The surface covered in this run is a patch of a PhnB-like domain-containing protein where loops run beside a few strands and a bit of helix, offering a mix of exposed backbone, hydrophobic side chains and polar groups. The binder is a nanobody. Every structure and every verdict on binding here comes from computation, not experiment.

The target sequence is: MSSKVQPYLFFDGRAEEAAEFYKTALGAQVGAMLRYRDGPKDAGPGCGPAVINQDKIMHMALQIGDAVIMGSDGEAKGKTEFKGFGLSLNVANAAECDKTMEKLAEGGQINMPPSQTFFSERFGMVTDKFGVMWMVIAGPKE

The starting nanobody is: QVQLQESGGGLVQAGGSLRLSCAASGNTSSINRMGWYRQAPGKEREFVAAIWSDGSTNYADSVKGRFTISRDNAKNTVYLQMNSLKPEDTAVYYCASLNNPYWGQGTQVTVSS

Residues are numbered sequentially along each chain, not by an antibody scheme. Each step swaps binder residues in the incumbent, the best design so far. The starting design cannot be placed on the target with confidence.

The first step pairs W52Y in CDR2 with L98F in CDR3, and predicted binding is improved. A pose now emerges. Tyr52 hydrogen-bonds to the backbone of the target's Asp38 and rests on Gly39 and Pro40. Phe98 lies against the target's Ala32 and Leu34, while its backbone hydrogen-bonds to His59. Aromatic rings plausibly suit these nonpolar spots, though the credit cannot be divided. Both swaps are kept.

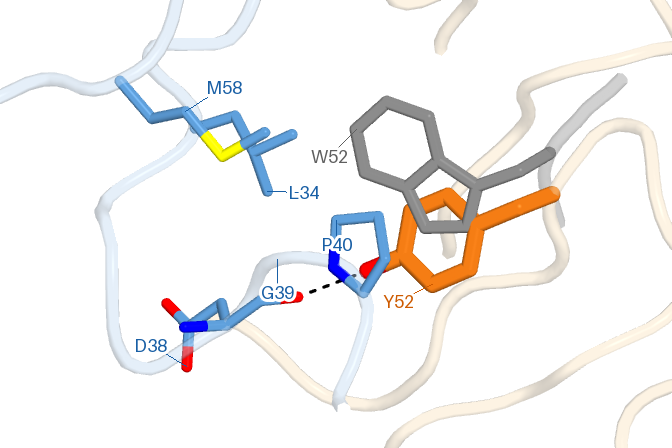
W52Y near the target's Leu34, Asp38, Gly39 and Pro40, with the old side chain gray, the new one orange and target residues blue. Dashes in these pictures mark polar contacts in a single prediction; the text follows the consensus of the predictions, so the two can differ.

T57W in CDR2 with P101I in CDR3 brings a large predicted loss, and the pose becomes unreliable. Thr57 only grazed the target's Lys41, whereas Pro101 was seated on Ala61, Leu62, Gln63 and Val68. Isoleucine may crowd that seat, but the bulky tryptophan could also be responsible.

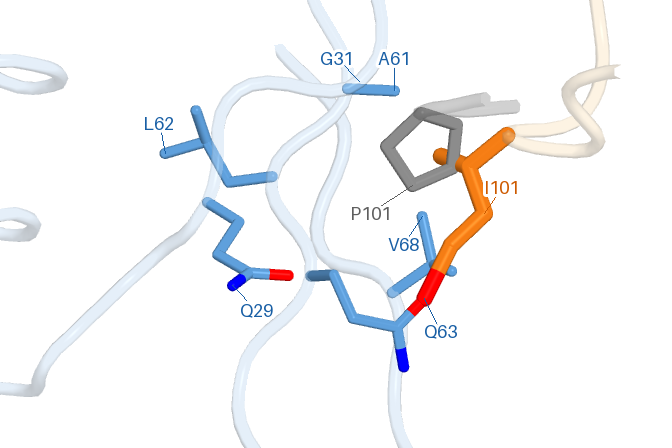
P101I beside the target's Ala61, Leu62, Gln63 and Val68.

Y52L and N58W, both in CDR2, are predicted to weaken binding, and leave no dependable pose. Asn58 had hydrogen-bonded to the target backbone from Arg37 to Gly39. Leucine lacks the tyrosine hydroxyl and tryptophan lacks the compact amide, so either swap could loosen the hold on this stretch.

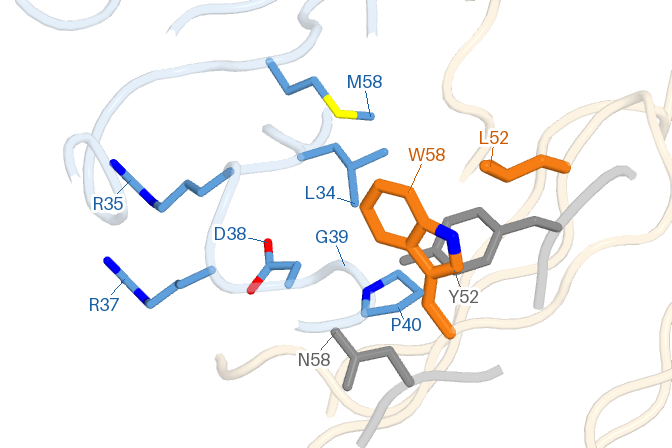
N58W and Y52L near the target's Arg37, Asp38, Gly39 and Pro40.

With Y52R alone, predicted binding is sharply reduced and the placement is uncertain. Arginine might seem a match for the target's Asp38, but Tyr52 was bonding to that residue's backbone. A flexible, charged chain is probably a poor substitute for a ring lying on the target's Gly39 and Pro40.

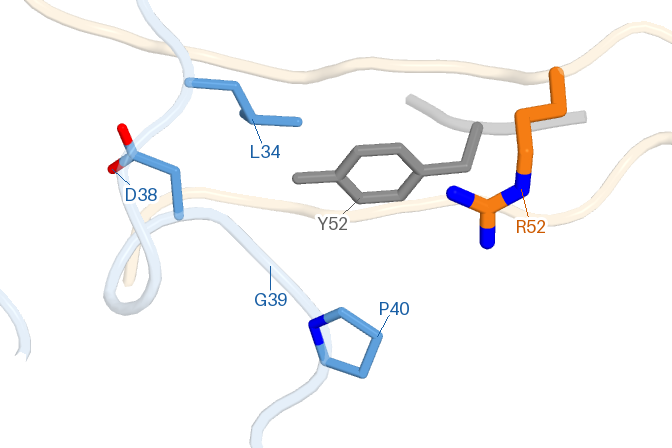
Y52R with the target's Leu34, Asp38, Gly39 and Pro40.

Combining Y52D with N100I in CDR3 gives a large predicted loss, again without a trustworthy pose. Asn100 only brushed the target's Ala61. Aspartate removes the ring at 52 and would bring negative charge near the target's Asp38, making it the likelier cause, though it is not tested alone.

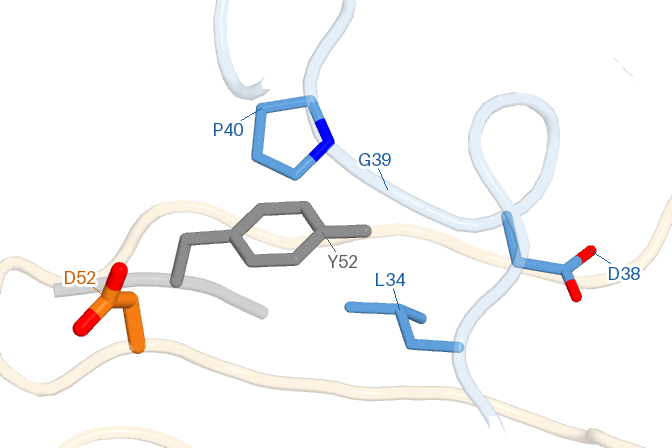
Y52D among the target's Leu34, Asp38, Gly39 and Pro40.

Y52E plus F98V is predicted to weaken binding greatly, and no pose is secure. Both rings go at once: glutamate would put a charge by the target's Asp38, and valine may be too short to cover Ala32 and Leu34.

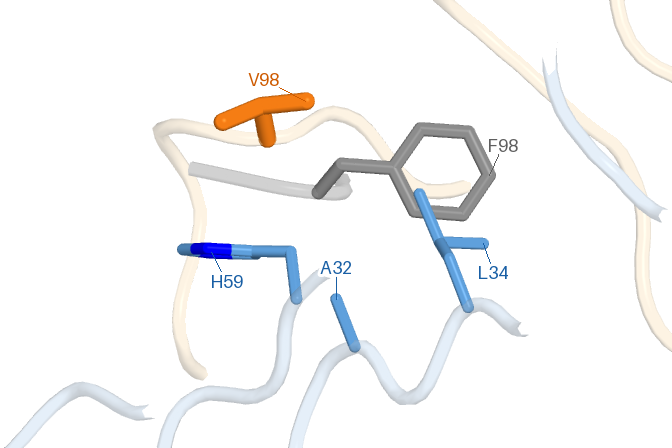
F98V facing the target's Ala32, Leu34 and His59.

Y52R returns alongside P101V, for a steep predicted loss. The model again cannot settle on a placement. Since Y52R does this by itself, we learn little about valine on the target's strands.

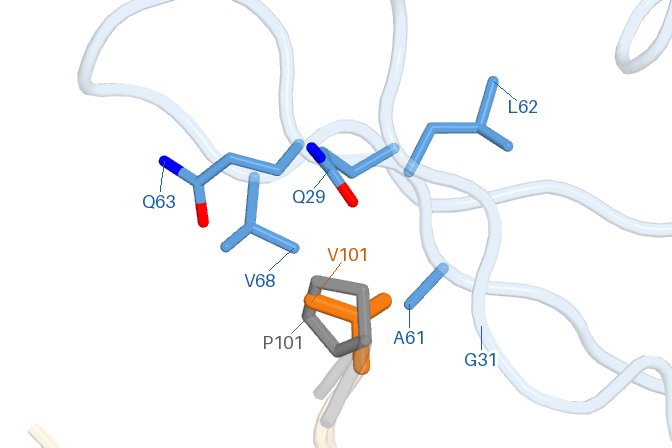
P101V, with the variant laid onto the earlier pose, near the target's Ala61, Leu62, Gln63 and Val68.

N99D and Y102A, both in CDR3, yield a predicted gain. Asn99 had no consistent partner, and Asp99 lightly touches the target's His59, Ala61, Val68 and Met70. Tyr102 skimmed the target's Gln63, while Ala102 makes no lasting contact. Such faint contacts do not explain the gain, but both swaps join the incumbent.

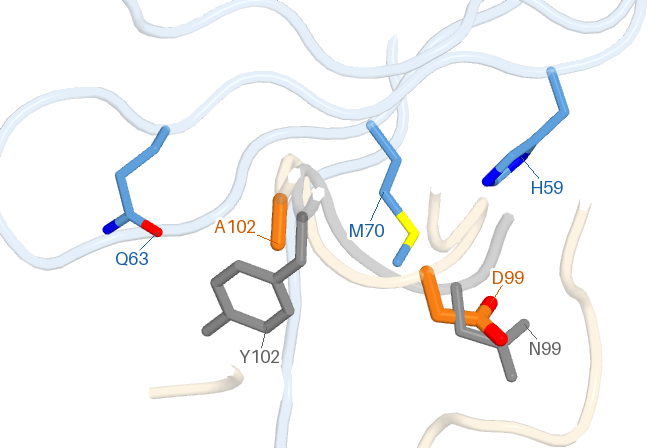
N99D and Y102A with the target's His59, Gln63 and Met70.

After S29L in CDR1, predicted binding is essentially unchanged. Ser29 just reached the target's Met1, and leucine finds no regular partner, so the position seems peripheral. The incumbent keeps its serine.

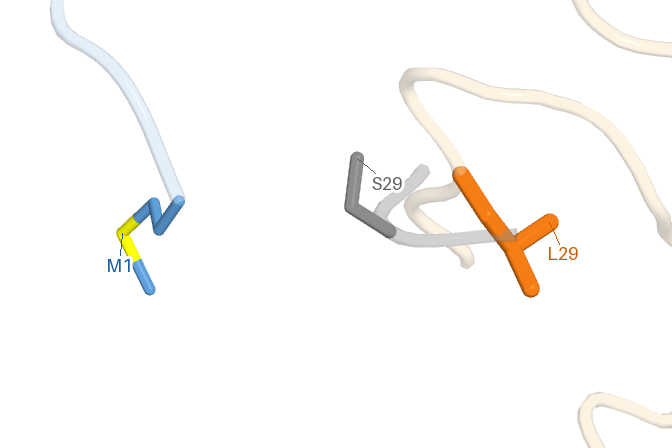
S29L near the target's Met1.

N58T is predicted to strengthen binding. Asn58 hydrogen-bonded to the backbone of the target's Arg37, Asp38 and Gly39. Thr58 retains only the Asp38 bond and settles against Gly39 and Pro40. Elsewhere, framework Tyr37 gains a hydrogen bond to the backbone of the target's Met33, framework Phe47 meets the target's Leu34, and Tyr52 trades Gly39 for Leu34. Threonine, with a hydroxyl for bonding and a methyl for packing, seems to let the whole face sit better. It is carried forward.

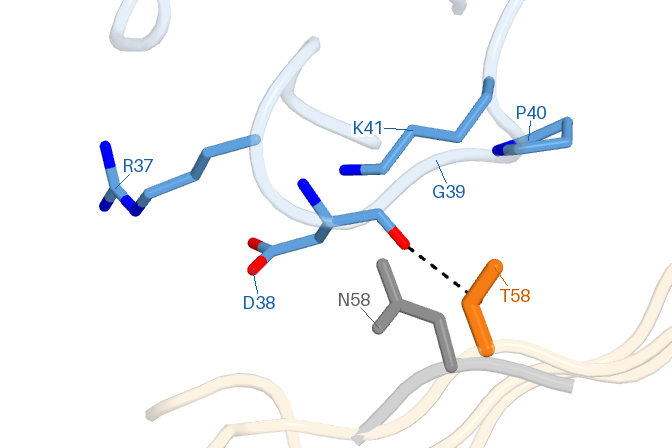
N58T along the target's Arg37, Asp38, Gly39 and Pro40.

P101E causes a large predicted loss and leaves the pose in doubt. In the incumbent, Pro101 sits on the target's Ala61, Leu62, Gln63 and Val68, and its backbone hydrogen-bonds to Gln29. Burying a long, charged side chain in that largely nonpolar seat is probably costly.

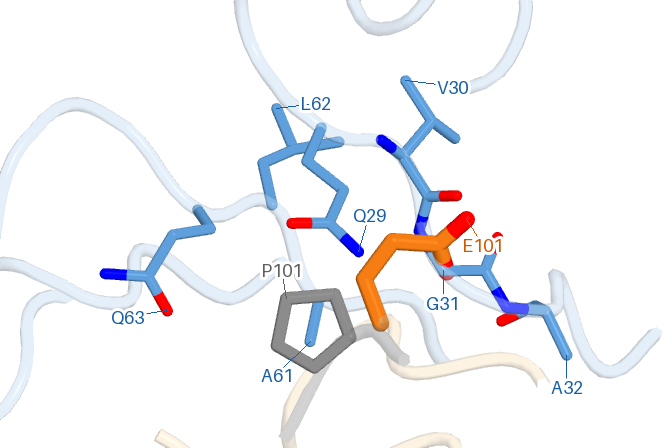
P101E, with the variant laid onto the earlier pose, near the target's Gln29, Ala61, Leu62 and Gln63.

With the shorter acid, P101D, predicted binding is also greatly reduced. Here the pose shifts. Asp101 hydrogen-bonds to the backbone of the target's Ala32 and, of proline's contacts, keeps only Ala61. In CDR2, Tyr52 moves from the target's Leu34 to Gly39, and Thr58 from Pro40 to Asp38. The new bond apparently cannot pay for the disturbed fit.

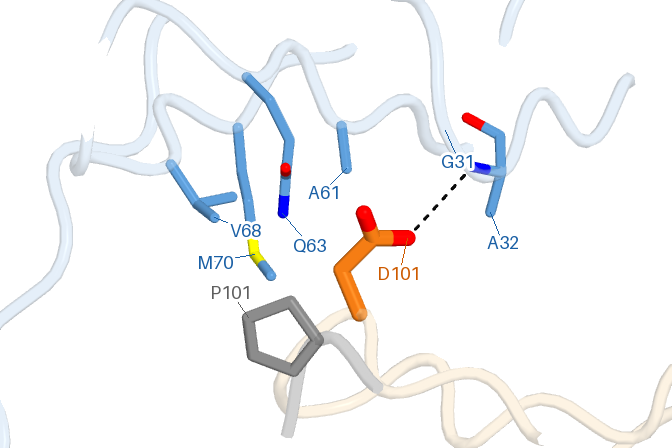
P101D, with the old binder laid onto the new pose, near the target's Ala32, Ala61, Gln63 and Val68.

T58I together with D99F produces a heavy predicted loss. Ile58 leans on the target's Asp38 and Gly39 but has no hydroxyl for the backbone bond. Phe99 lies on the target's His59, replacing light touches on Ala61, Val68 and Met70. The binder's Tyr37 also loses its bond to Met33, and Phe47 leaves Leu34. Added hydrophobic bulk seems to unseat the framework, though either swap could be the cause.

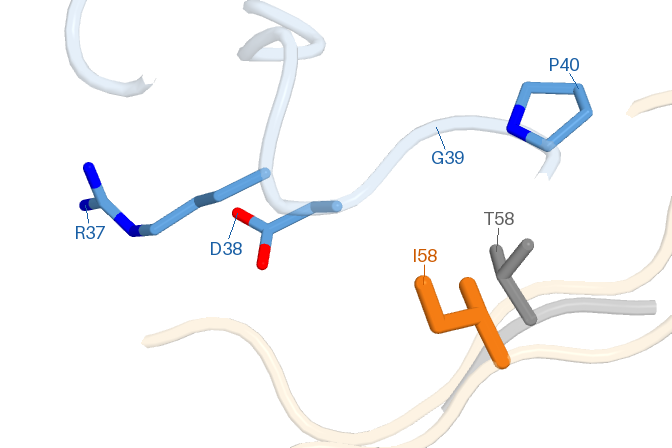
T58I beside the target's Arg37, Asp38, Gly39 and Pro40.

Reverting two positions with F98L and D99N is predicted to weaken binding substantially. Leu98 keeps the backbone hydrogen bond to the target's His59 but no longer covers Ala32 and Leu34. Asn99 grazes the same residues as Asp99. Lost packing is the visible change, but the lost charge may matter too.

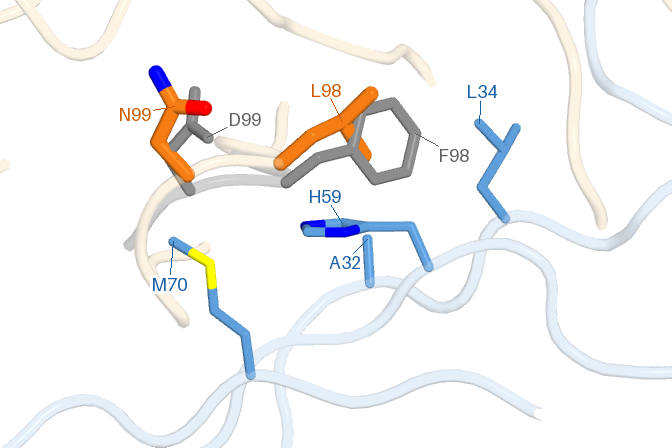
F98L and D99N with the target's Ala32, Leu34, His59 and Met70.

Another double reversion, T58N and F98L, gives a large predicted loss. Asn58 recovers its hydrogen bonds along the backbone from the target's Arg37 to Gly39 but gives up packing on Gly39 and Pro40, and Leu98 again falls short of Ala32 and Leu34. Extra hydrogen bonds do not appear to make up for the lost packing.

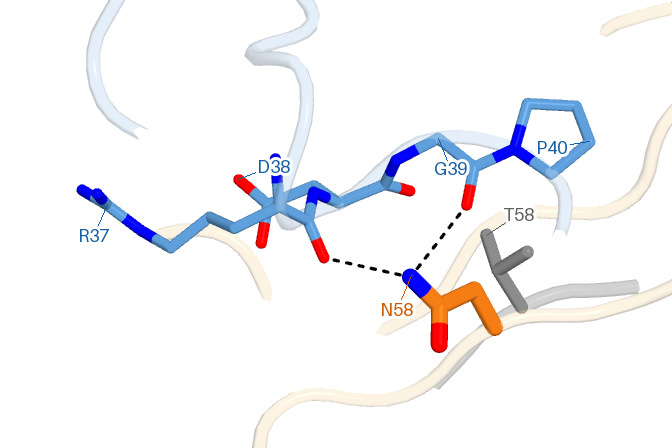
T58N against the target's Arg37, Asp38, Gly39 and Pro40.

For A96V and A102L, at either end of CDR3, predicted binding is reduced. Val96 presses on the target's Ala32, which alanine only brushed, and Leu102 loses a faint contact with the target's Gln29. Crowding is possible, but the contacts give no clear reason.

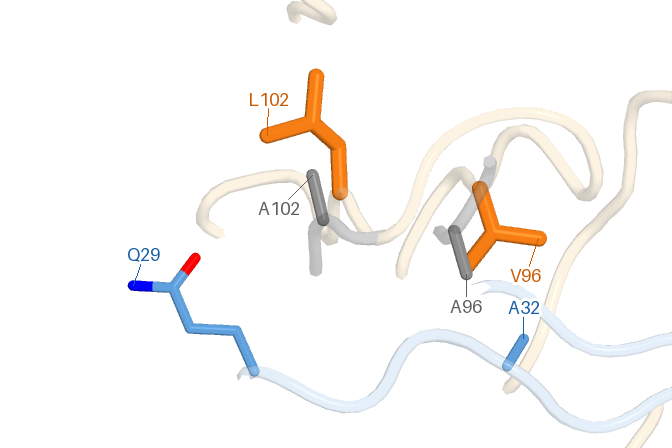
A96V and A102L near the target's Gln29 and Ala32.

P101A delivers a predicted gain. Ala101 keeps the backbone hydrogen bond to the target's Gln29 and the contacts with Leu62 and Gln63, releases Ala61 and Val68, and now packs against Gln29 as well. Phe98 adds packing on the target's His59. A small, uncharged residue without proline's rigid ring may let CDR3 settle more closely. This becomes the incumbent.

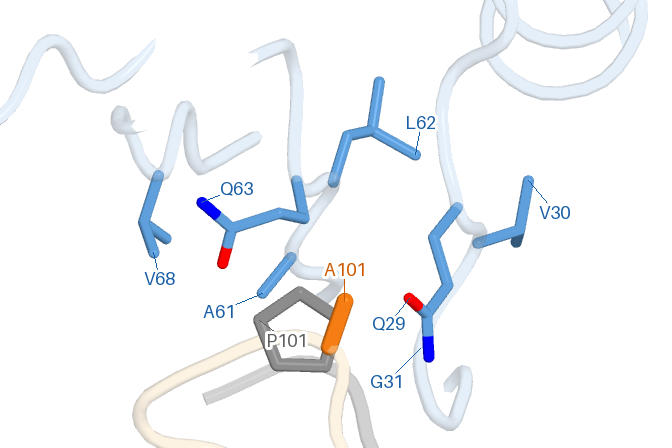
P101A among the target's Gln29, Ala61, Leu62, Gln63 and Val68.

F98L on its own leaves predicted binding about the same. Leu98 gives up packing on the target's Ala32 and His59 but holds Leu34 and the backbone bond to His59. The ring is therefore dispensable here. The earlier losses with F98L may reflect its partner swaps, or the presence of Pro101, when leucine did not pack on the target's Leu34. Phe98 stays.

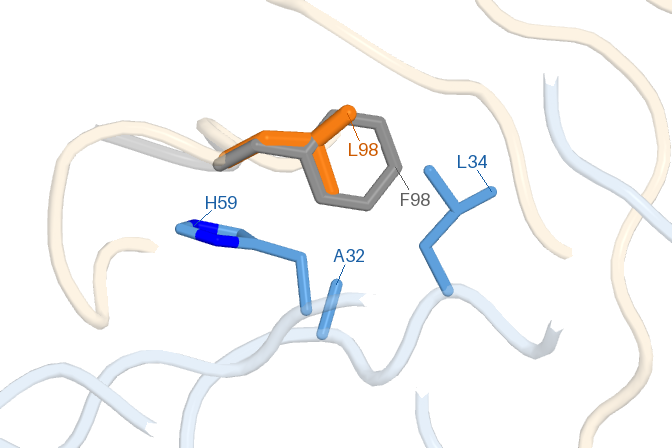
F98L with the target's Ala32, Leu34 and His59.

The best design overall carries W52Y, N58T, L98F, N99D, P101A and Y102A. It has a confidently modelled interface and shows a large predicted gain over the start.

Its sequence is: QVQLQESGGGLVQAGGSLRLSCAASGNTSSINRMGWYRQAPGKEREFVAAIYSDGSTTYADSVKGRFTISRDNAKNTVYLQMNSLKPEDTAVYYCASFDNAAWGQGTQVTVSS

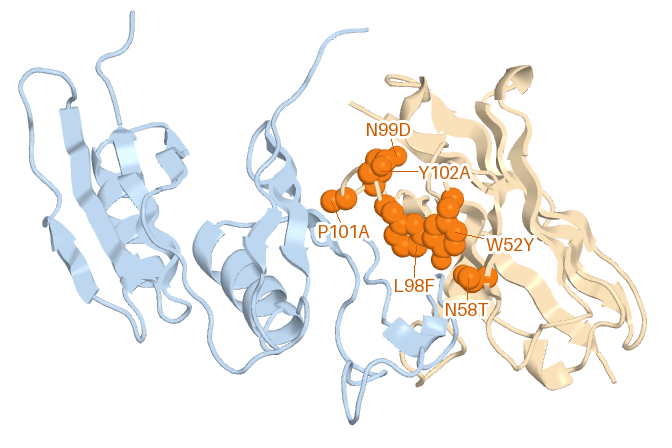
The final complex, with the target pale blue, the binder pale orange and side chains that differ from the start as orange spheres.

On this target, the predictions favor a binder that hydrogen-bonds to exposed backbone while covering the nonpolar surface beside it. In CDR2 that means tyrosine at 52, on the target's Leu34 and Pro40, and a small hydroxyl-bearing threonine at 58, bonding to the Asp38 backbone. In CDR3 it means a sizeable hydrophobe at 98 that reaches the target's Leu34, and a small, uncharged residue at 101, best of all alanine, beside Gln29, Leu62 and Gln63. Asp99 and Ala102 are favored as a pair, for unclear reasons.

Framework aromatics, never varied here, carry the rest of the modelled interface. Tyr37 and Trp103 bond to the backbone of the target's Met33 and Val30, respectively, and both pack on Ala32, while Phe47 covers Leu34 and Asp38. The predictions argue against charge at binder position 52 and acids at 101, and, less firmly because those swaps came in pairs, against bulky hydrophobes at 58 and 101.